Q: The target is an acyl carrier protein from Nocardiopsaceae, possibly just one domain of it: MAEPLKMEEMVEIISTCAGVDTDPVTAATHTFEELGVDSLAVMGMVTEIEHRTGRRLAEGADSSPGPTDLLDLVNGTITKEA

The starting nanobody, numbered sequentially along its chain, is: QVQLQESGGGLVQAGGSLRLSCAAAGRTSSLSQIGWFRQAPGKEREFVGTMLFSEDEAYYADSVKGRFIISRDNAKNTVYLQMNSLKPEDTAVYYCAAKLRYSLRGGEMDYWGQGTQVTVSS

Predicted structure:
Amino acid sequence: MAEPLKMEEMVEIISTCAGVDTDPVTAATHTFEELGVDSLAVMGMVTEIEHRTGRRLAEGADSSPGPTDLLDLVNGTITKEA
Amino acid sequence: QVQLQESGGGLVQAGGSLRLSCAAAGRTSSLSQIGWFRQAPGKEREFVGTMLFSEDEAYYADSVKGRFIISRDNAKNTVYLQMNSLKPEDTAVYYCAAKLRYSLRGGEMDYWGQGTQVTVSS
């Protein structure tokens, strides 16, 4: 049973993995670049999400432009597991 | 290609309510969110709130929290903005905007509606 990852949890992951404090509204309307989250930090976030969910994210997850794009990929790929 | 059309704007007394609609047409299954923005005369466009489709949750700017409610219909082709306890400061042109899943444009919205005028008289 997979529950969707919420933006509140995404913001927590950003804080933990990238050291950037933000809020769900800001994260929903900005890119990782605008938030000051570099590509290496996004790669670490993908790893953390895979660990928390027990699943593998699709190719290109670490290239997501922003938190909403990553969130959509996380919640969308959960439904496509074989 | 997605087309957005706002409707429901008008003149309303302070303290009143108004519901805006954003009808989406075209390849709407490719969207990750539909949100609302507003622009008052002489001011920059400001974020009002957005509906994130992956979690089916809405998020709001502080200035409208508790007064505005975003919802989505069962067909998921229309997003609504219920505006309650309206103030003269809410007077603006309201735009809906949509973002594609996996957009390479970053945090910018990919599609914009034409806007609908909301005027709140005191």

A: Every structure and outcome here is computed, and none has been confirmed by experiment.

Q: With glutamate 55 to aspartate in CDR2, does the nanobody still hold onto the target as well as before?

A: Yes, and even better, by prediction, so this becomes the running best. Glu55 lies against the target's Pro4 and Lys6 and hydrogen-bonds to its Met7 backbone. Asp55 keeps that bond and the Lys6 contact, trades Pro4 for Leu71, and adds a backbone hydrogen bond to Lys6. The pose shifts, so the shorter acid may let the loop settle more snugly.

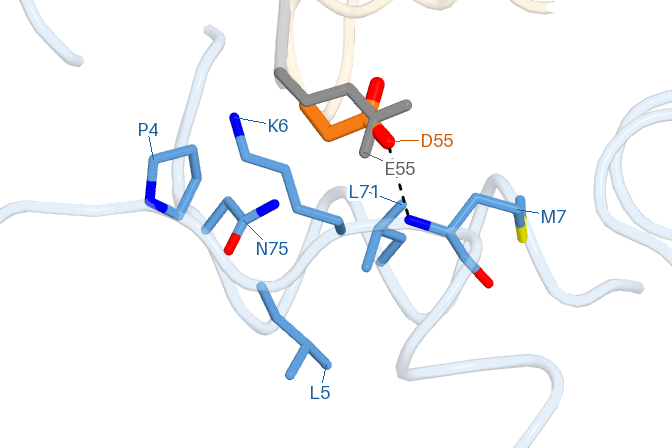
Glutamate 55 to aspartate near target Lys6, Met7 and Leu71, with the old side chain gray, the new one orange and target residues blue. Here and below, any dashes link polar atoms that lie close in one sampled model; the text counts only contacts that most of the models share.

Q: Do glutamate 57 to tyrosine and tyrosine 59 to tryptophan, both in CDR2, compromise recognition?

A: Yes, predicted recognition suffers, and no reliable pose emerges. Glu57 normally forms a salt bridge with target Lys6, while Tyr59 rests on the target's Met7, Glu8 and Pro24. Either the lost charge or the added bulk could be responsible.

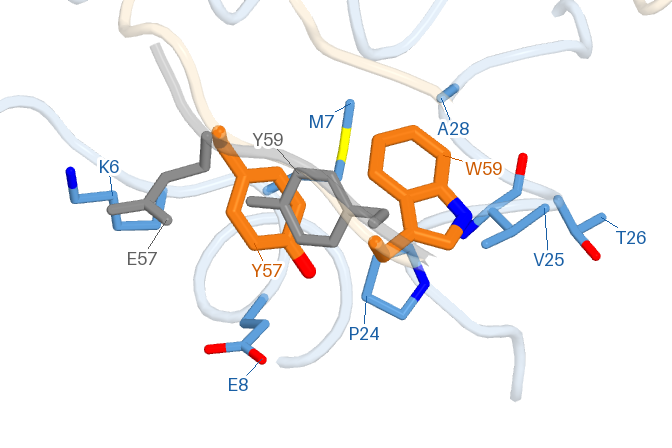
Tyrosine 59 to tryptophan and glutamate 57 to tyrosine, overlaid on the earlier pose near target Lys6, Met7 and Pro24.

Q: What happens if we go with aspartate 55 to asparagine and glutamate 57 to glutamine?

A: Predicted binding gets far weaker, leaving the pose uncertain. The amides preserve size but remove both negative charges beside target Lys6. That suggests charge matters here, though the two swaps can't be judged separately.

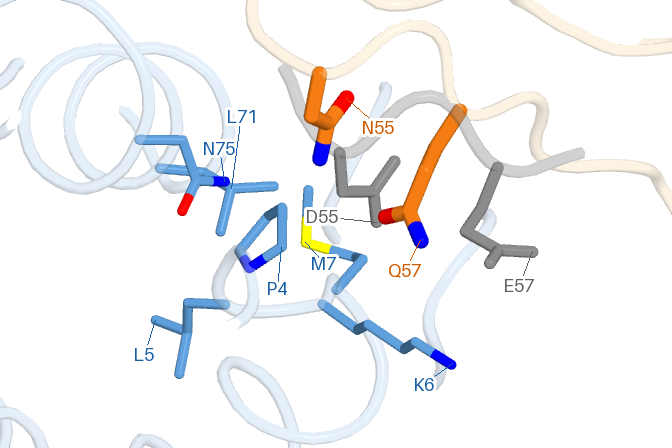
Aspartate 55 to asparagine and glutamate 57 to glutamine, with target Lys6, Met7 and Leu71.

Q: Does the hold survive glutamate 57 to serine, together with glutamate 108 to aspartate in CDR3?

A: The modelled nanobody holds on less well. Ser57 offers target Lys6 no salt bridge, and Asp108 loses a faint touch on target Thr29. Other CDR2 contacts rearrange too. The missing bridge is the likelier cause, but it isn't tested alone.

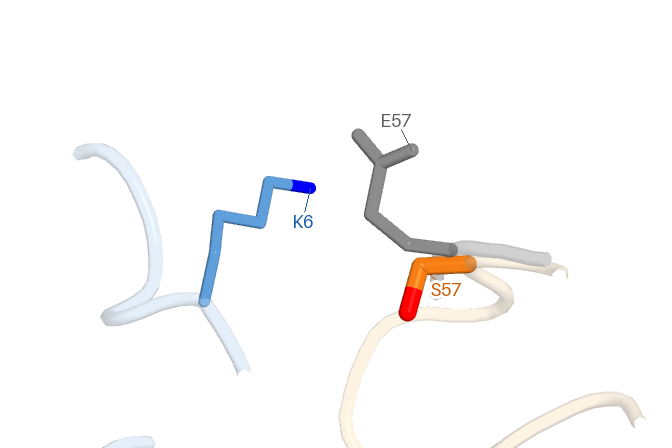
Glutamate 57 to serine beside target Lys6.

Q: Does arginine 101 to tryptophan in CDR3 compromise recognition?

A: Yes, severely in the prediction, which finds no dependable pose. Arg101 pairs with target Asp72. Tryptophan cannot make that salt bridge, and its rigid ring may fit poorly at this polar spot.

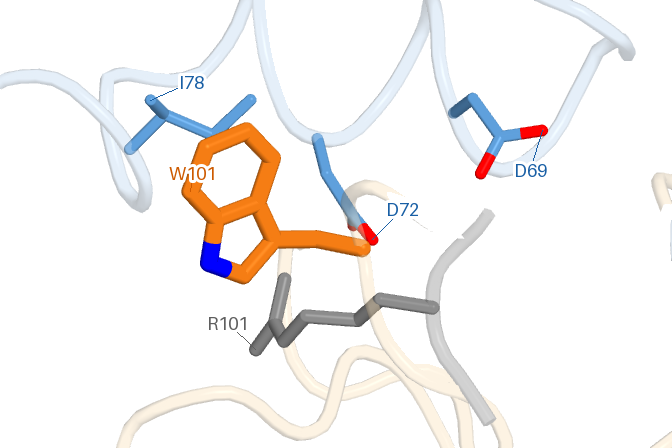
Arginine 101 to tryptophan near target Asp69, Asp72 and Ile78.

Q: What happens with phenylalanine 53 to leucine in CDR2?

A: Binding is predicted to weaken, and the pose becomes unclear. Phe53 has no consistent contact with the target, so contacts don't explain this. Its ring may support the loop's shape.

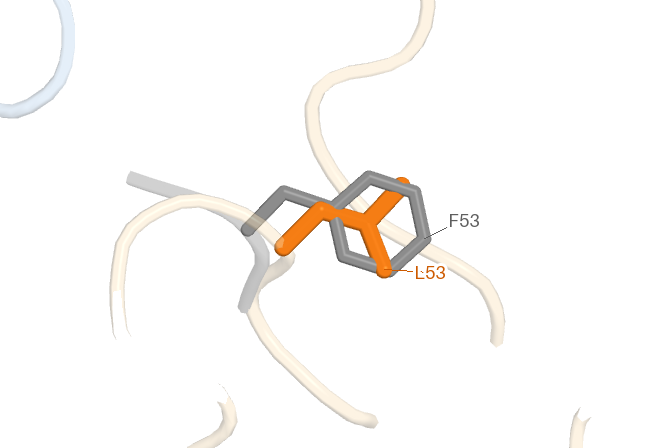
Phenylalanine 53 to leucine, with no target residue near enough to draw.

Q: Does the arginine 101 to glutamine variant hold on as well as the running best?

A: Yes, about as well by prediction, and Arg101 stays. Gln101 gives up the bridge to target Asp72 but hydrogen-bonds to the target's Thr77 and Thr79, while the nanobody's Ser54 gains a bond to Asp72. The charge therefore seems replaceable, and tryptophan's problem may be bulk or a lack of compensating bonds.

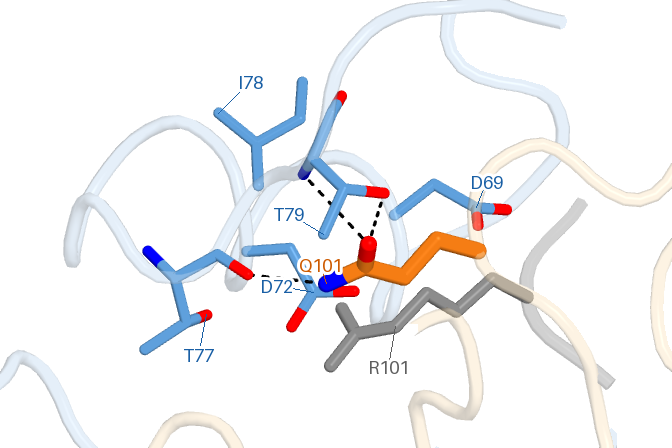
Arginine 101 to glutamine, with target Asp72, Thr77 and Thr79.

Q: Does serine 54 to alanine in CDR2 compromise recognition?

A: No, predicted recognition improves, and the running best takes on Ala54. Like serine, it nestles against the target's Leu71 and Asp72 and bonds to Asn75 through its own backbone. The nanobody's Leu104 also gains contact with target Pro65. A methyl group plausibly suits the neighboring leucine better than a hydroxyl that is costly to strip of water.

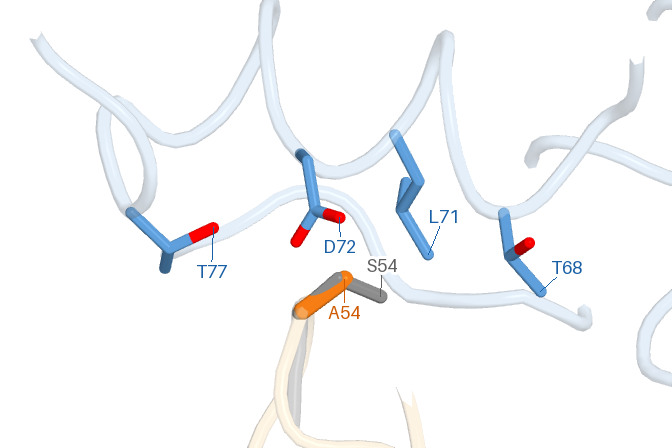
Serine 54 to alanine beside target Leu71 and Asp72.

Q: What happens if we go with lysine 99 to arginine and arginine 105 to glycine in CDR3?

A: Predicted binding improves, and both swaps are carried forward. Lys99 only grazes the target's Ala28 and Thr29, whereas Arg99, with more hydrogen-bond donors, lies against Thr29 and bonds to its backbone. Position 105 goes from no stable contact to brushing target Thr29 and Glu34, while Leu104 leaves target Pro65. Arginine's new bond or glycine's flexibility could each contribute.

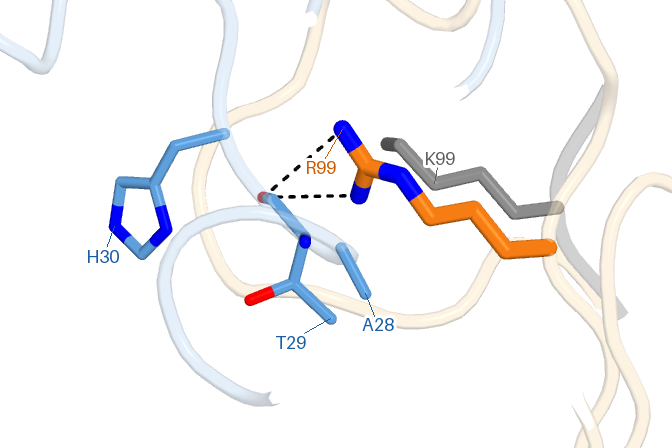
Lysine 99 to arginine near target Ala28, Thr29 and His30.

Q: With glycine 106 to glutamate in CDR3, does the nanobody hold on as well?

A: No, its predicted hold is much weaker. The backbone at 106 still bonds to target Glu34, but the new side chain puts a negative charge beside that acid, and they probably repel. The nanobody's Gly107 also loses its backbone bond with target Thr29.

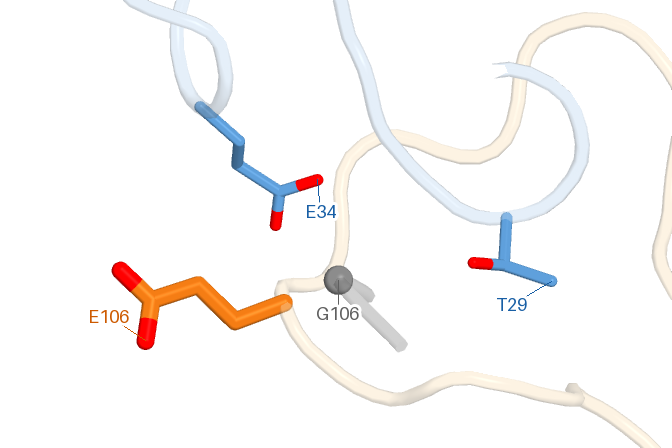
Glycine 106 to glutamate, with target Thr29 and Glu34.

Q: Does glycine 105 to aspartate compromise recognition?

A: Yes, heavily, according to the prediction. Asp105 loses glycine's light contacts, the nanobody's Arg99 lets go of target Thr29, and its Tyr59 leaves target Glu8. An acid near target Glu34, or a stiffer backbone, may displace the loop.

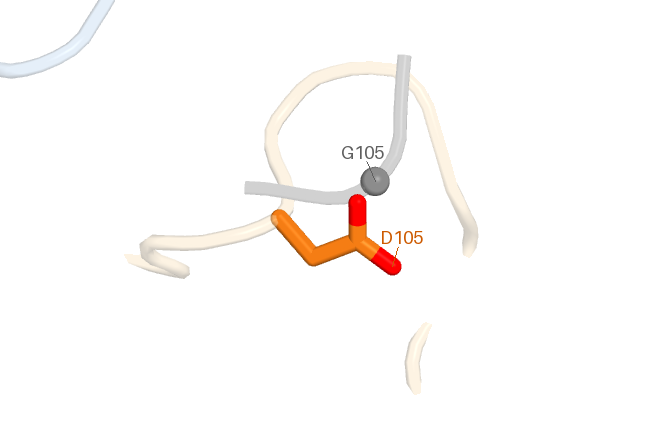
Glycine 105 to aspartate, with no target residue within drawing range.

Q: What happens with tyrosine 59 to glycine?

A: Predicted binding drops sharply, with no trustworthy pose. Tyr59 covers the target's Met7, Glu8 and Pro24 and hydrogen-bonds to the Met7 backbone. Glycine removes both ring and hydroxyl, which points to this tyrosine as an anchor.

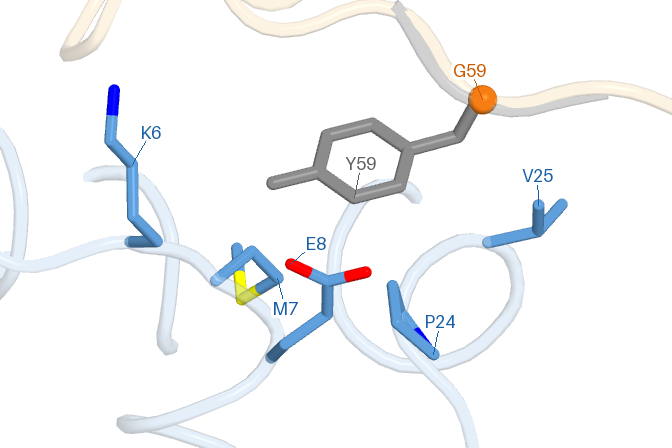
Tyrosine 59 to glycine, overlaid on the earlier pose near target Met7, Glu8 and Pro24.

Q: Does the hold survive serine 29 to asparagine in CDR1, alanine 54 to glycine and aspartate 55 to tryptophan?

A: No, it is predicted to be far weaker, and no pose is convincing. Ser29 has no regular target contact, but Ala54 and Asp55 both touch target Leu71. Losing the methyl, or putting a large ring in place of the acid by target Lys6, may disrupt that fit.

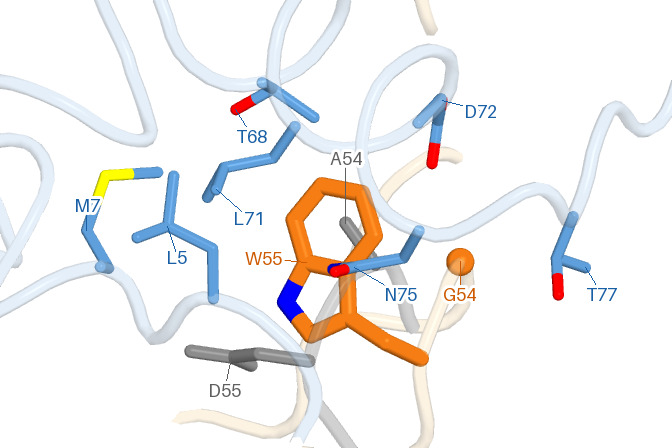
Aspartate 55 to tryptophan and alanine 54 to glycine near target Met7, Leu71 and Asp72.

Q: Do glutamine 33 to asparagine in CDR1, leucine 52 to valine in CDR2 and serine 103 to lysine in CDR3 compromise recognition?

A: No, computed recognition improves, and all three join the running best. Asn33 keeps the bond to target Ala28's backbone, Val52 touches target Met7 and Ala28 more lightly than leucine, and Lys103 only skims the target's Thr31 and Pro65. The nanobody's Leu104 regains Pro65, while its Gly107 loses the bond to target Thr29. These contacts don't clearly explain the gain.

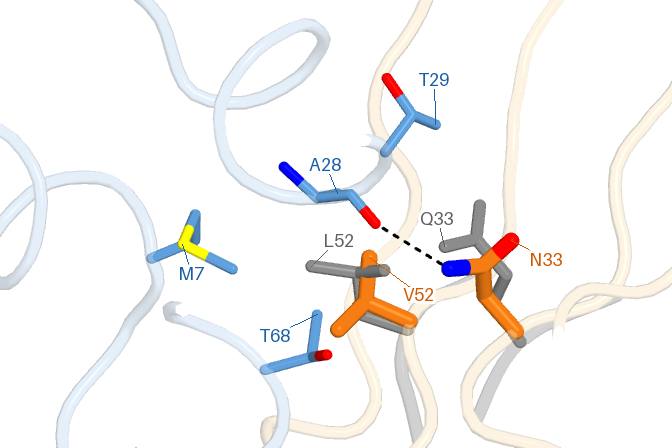
Leucine 52 to valine and glutamine 33 to asparagine, with target Met7, Ala28 and Thr68.

Q: What happens if we go with tyrosine 102 to methionine in CDR3?

A: Nothing really; predicted binding is roughly unchanged, and Tyr102 stays. Both residues lie against the target's Pro65 and Asp69 and bond to Asp69 through their own backbone, so the aromatic ring appears optional.

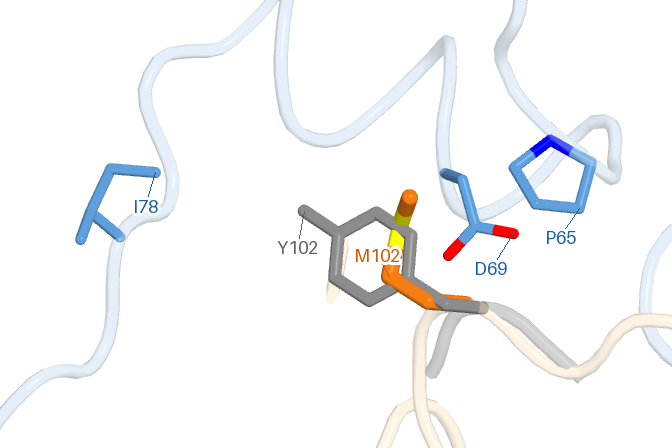
Tyrosine 102 to methionine beside target Pro65 and Asp69.

Q: Does the nanobody hold on as well with glutamate 57 to aspartate, arginine 99 to glycine and, in CDR3, methionine 109 to arginine?

A: No, the modelled hold is much poorer. Asp57 keeps the bridge to target Lys6, and Arg109 grazes target Thr29 as methionine does. Gly99, however, loses arginine's grip on Thr29, and Leu104 slips off target Pro65. Losing Arg99 is the leading suspect, though the other swaps may contribute.

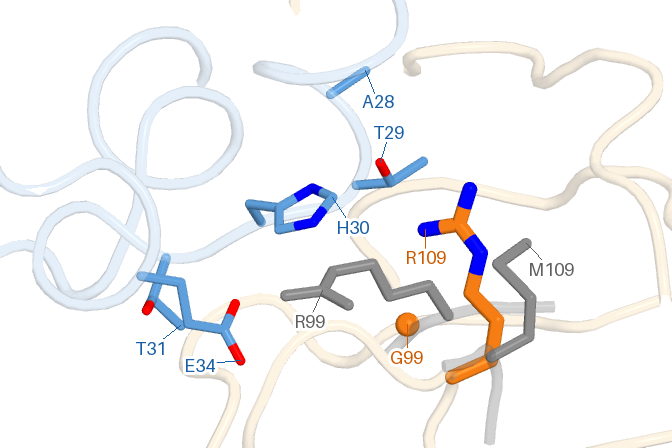
Arginine 99 to glycine and methionine 109 to arginine near target Thr29, Thr31 and Glu34.

Q: Which design is best overall?

A: The one with Asn33, Val52, Ala54, Asp55, Arg99, Lys103 and Gly105. It is predicted to bind far better than the start, with moderate confidence in its interface: QVQLQESGGGLVQAGGSLRLSCAAAGRTSSLSNIGWFRQAPGKEREFVGTMVFADDEAYYADSVKGRFIISRDNAKNTVYLQMNSLKPEDTAVYYCAARLRYKLGGGEMDYWGQGTQVTVSS

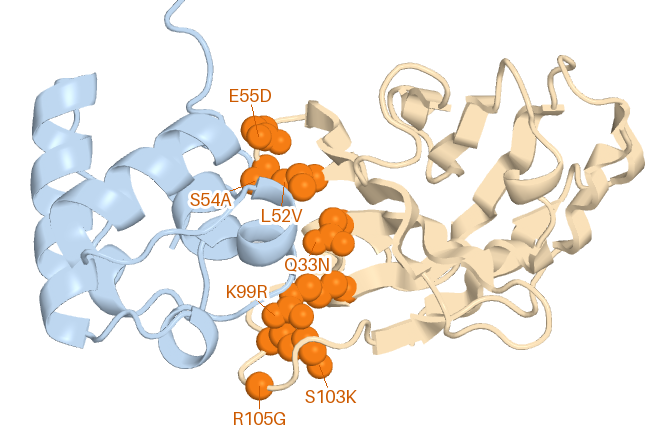
The final complex, with the target pale blue, the nanobody pale orange and side chains that differ from the start as orange spheres.

Q: What does this target want from a binder?

A: In CDR2, the predictions favor acids facing target Lys6, with aspartate at 55 and glutamate at 57. They also favor Tyr59 over the target's Met7 and Pro24, a small nonpolar Ala54 against its Leu71, and keeping Phe53.

In CDR3, they favor Arg99 reaching target Thr29, a pairing seen to help only alongside Gly105. Position 101 takes a long polar side chain, arginine or glutamine, and 102 takes tyrosine or methionine against target Pro65. Glycines at 105 and 106 suit the approach to target Glu34.

The predictions argue against acids at 105 or 106, tryptophan at 101, removing the ring at 59, and neutralizing both acids beside target Lys6.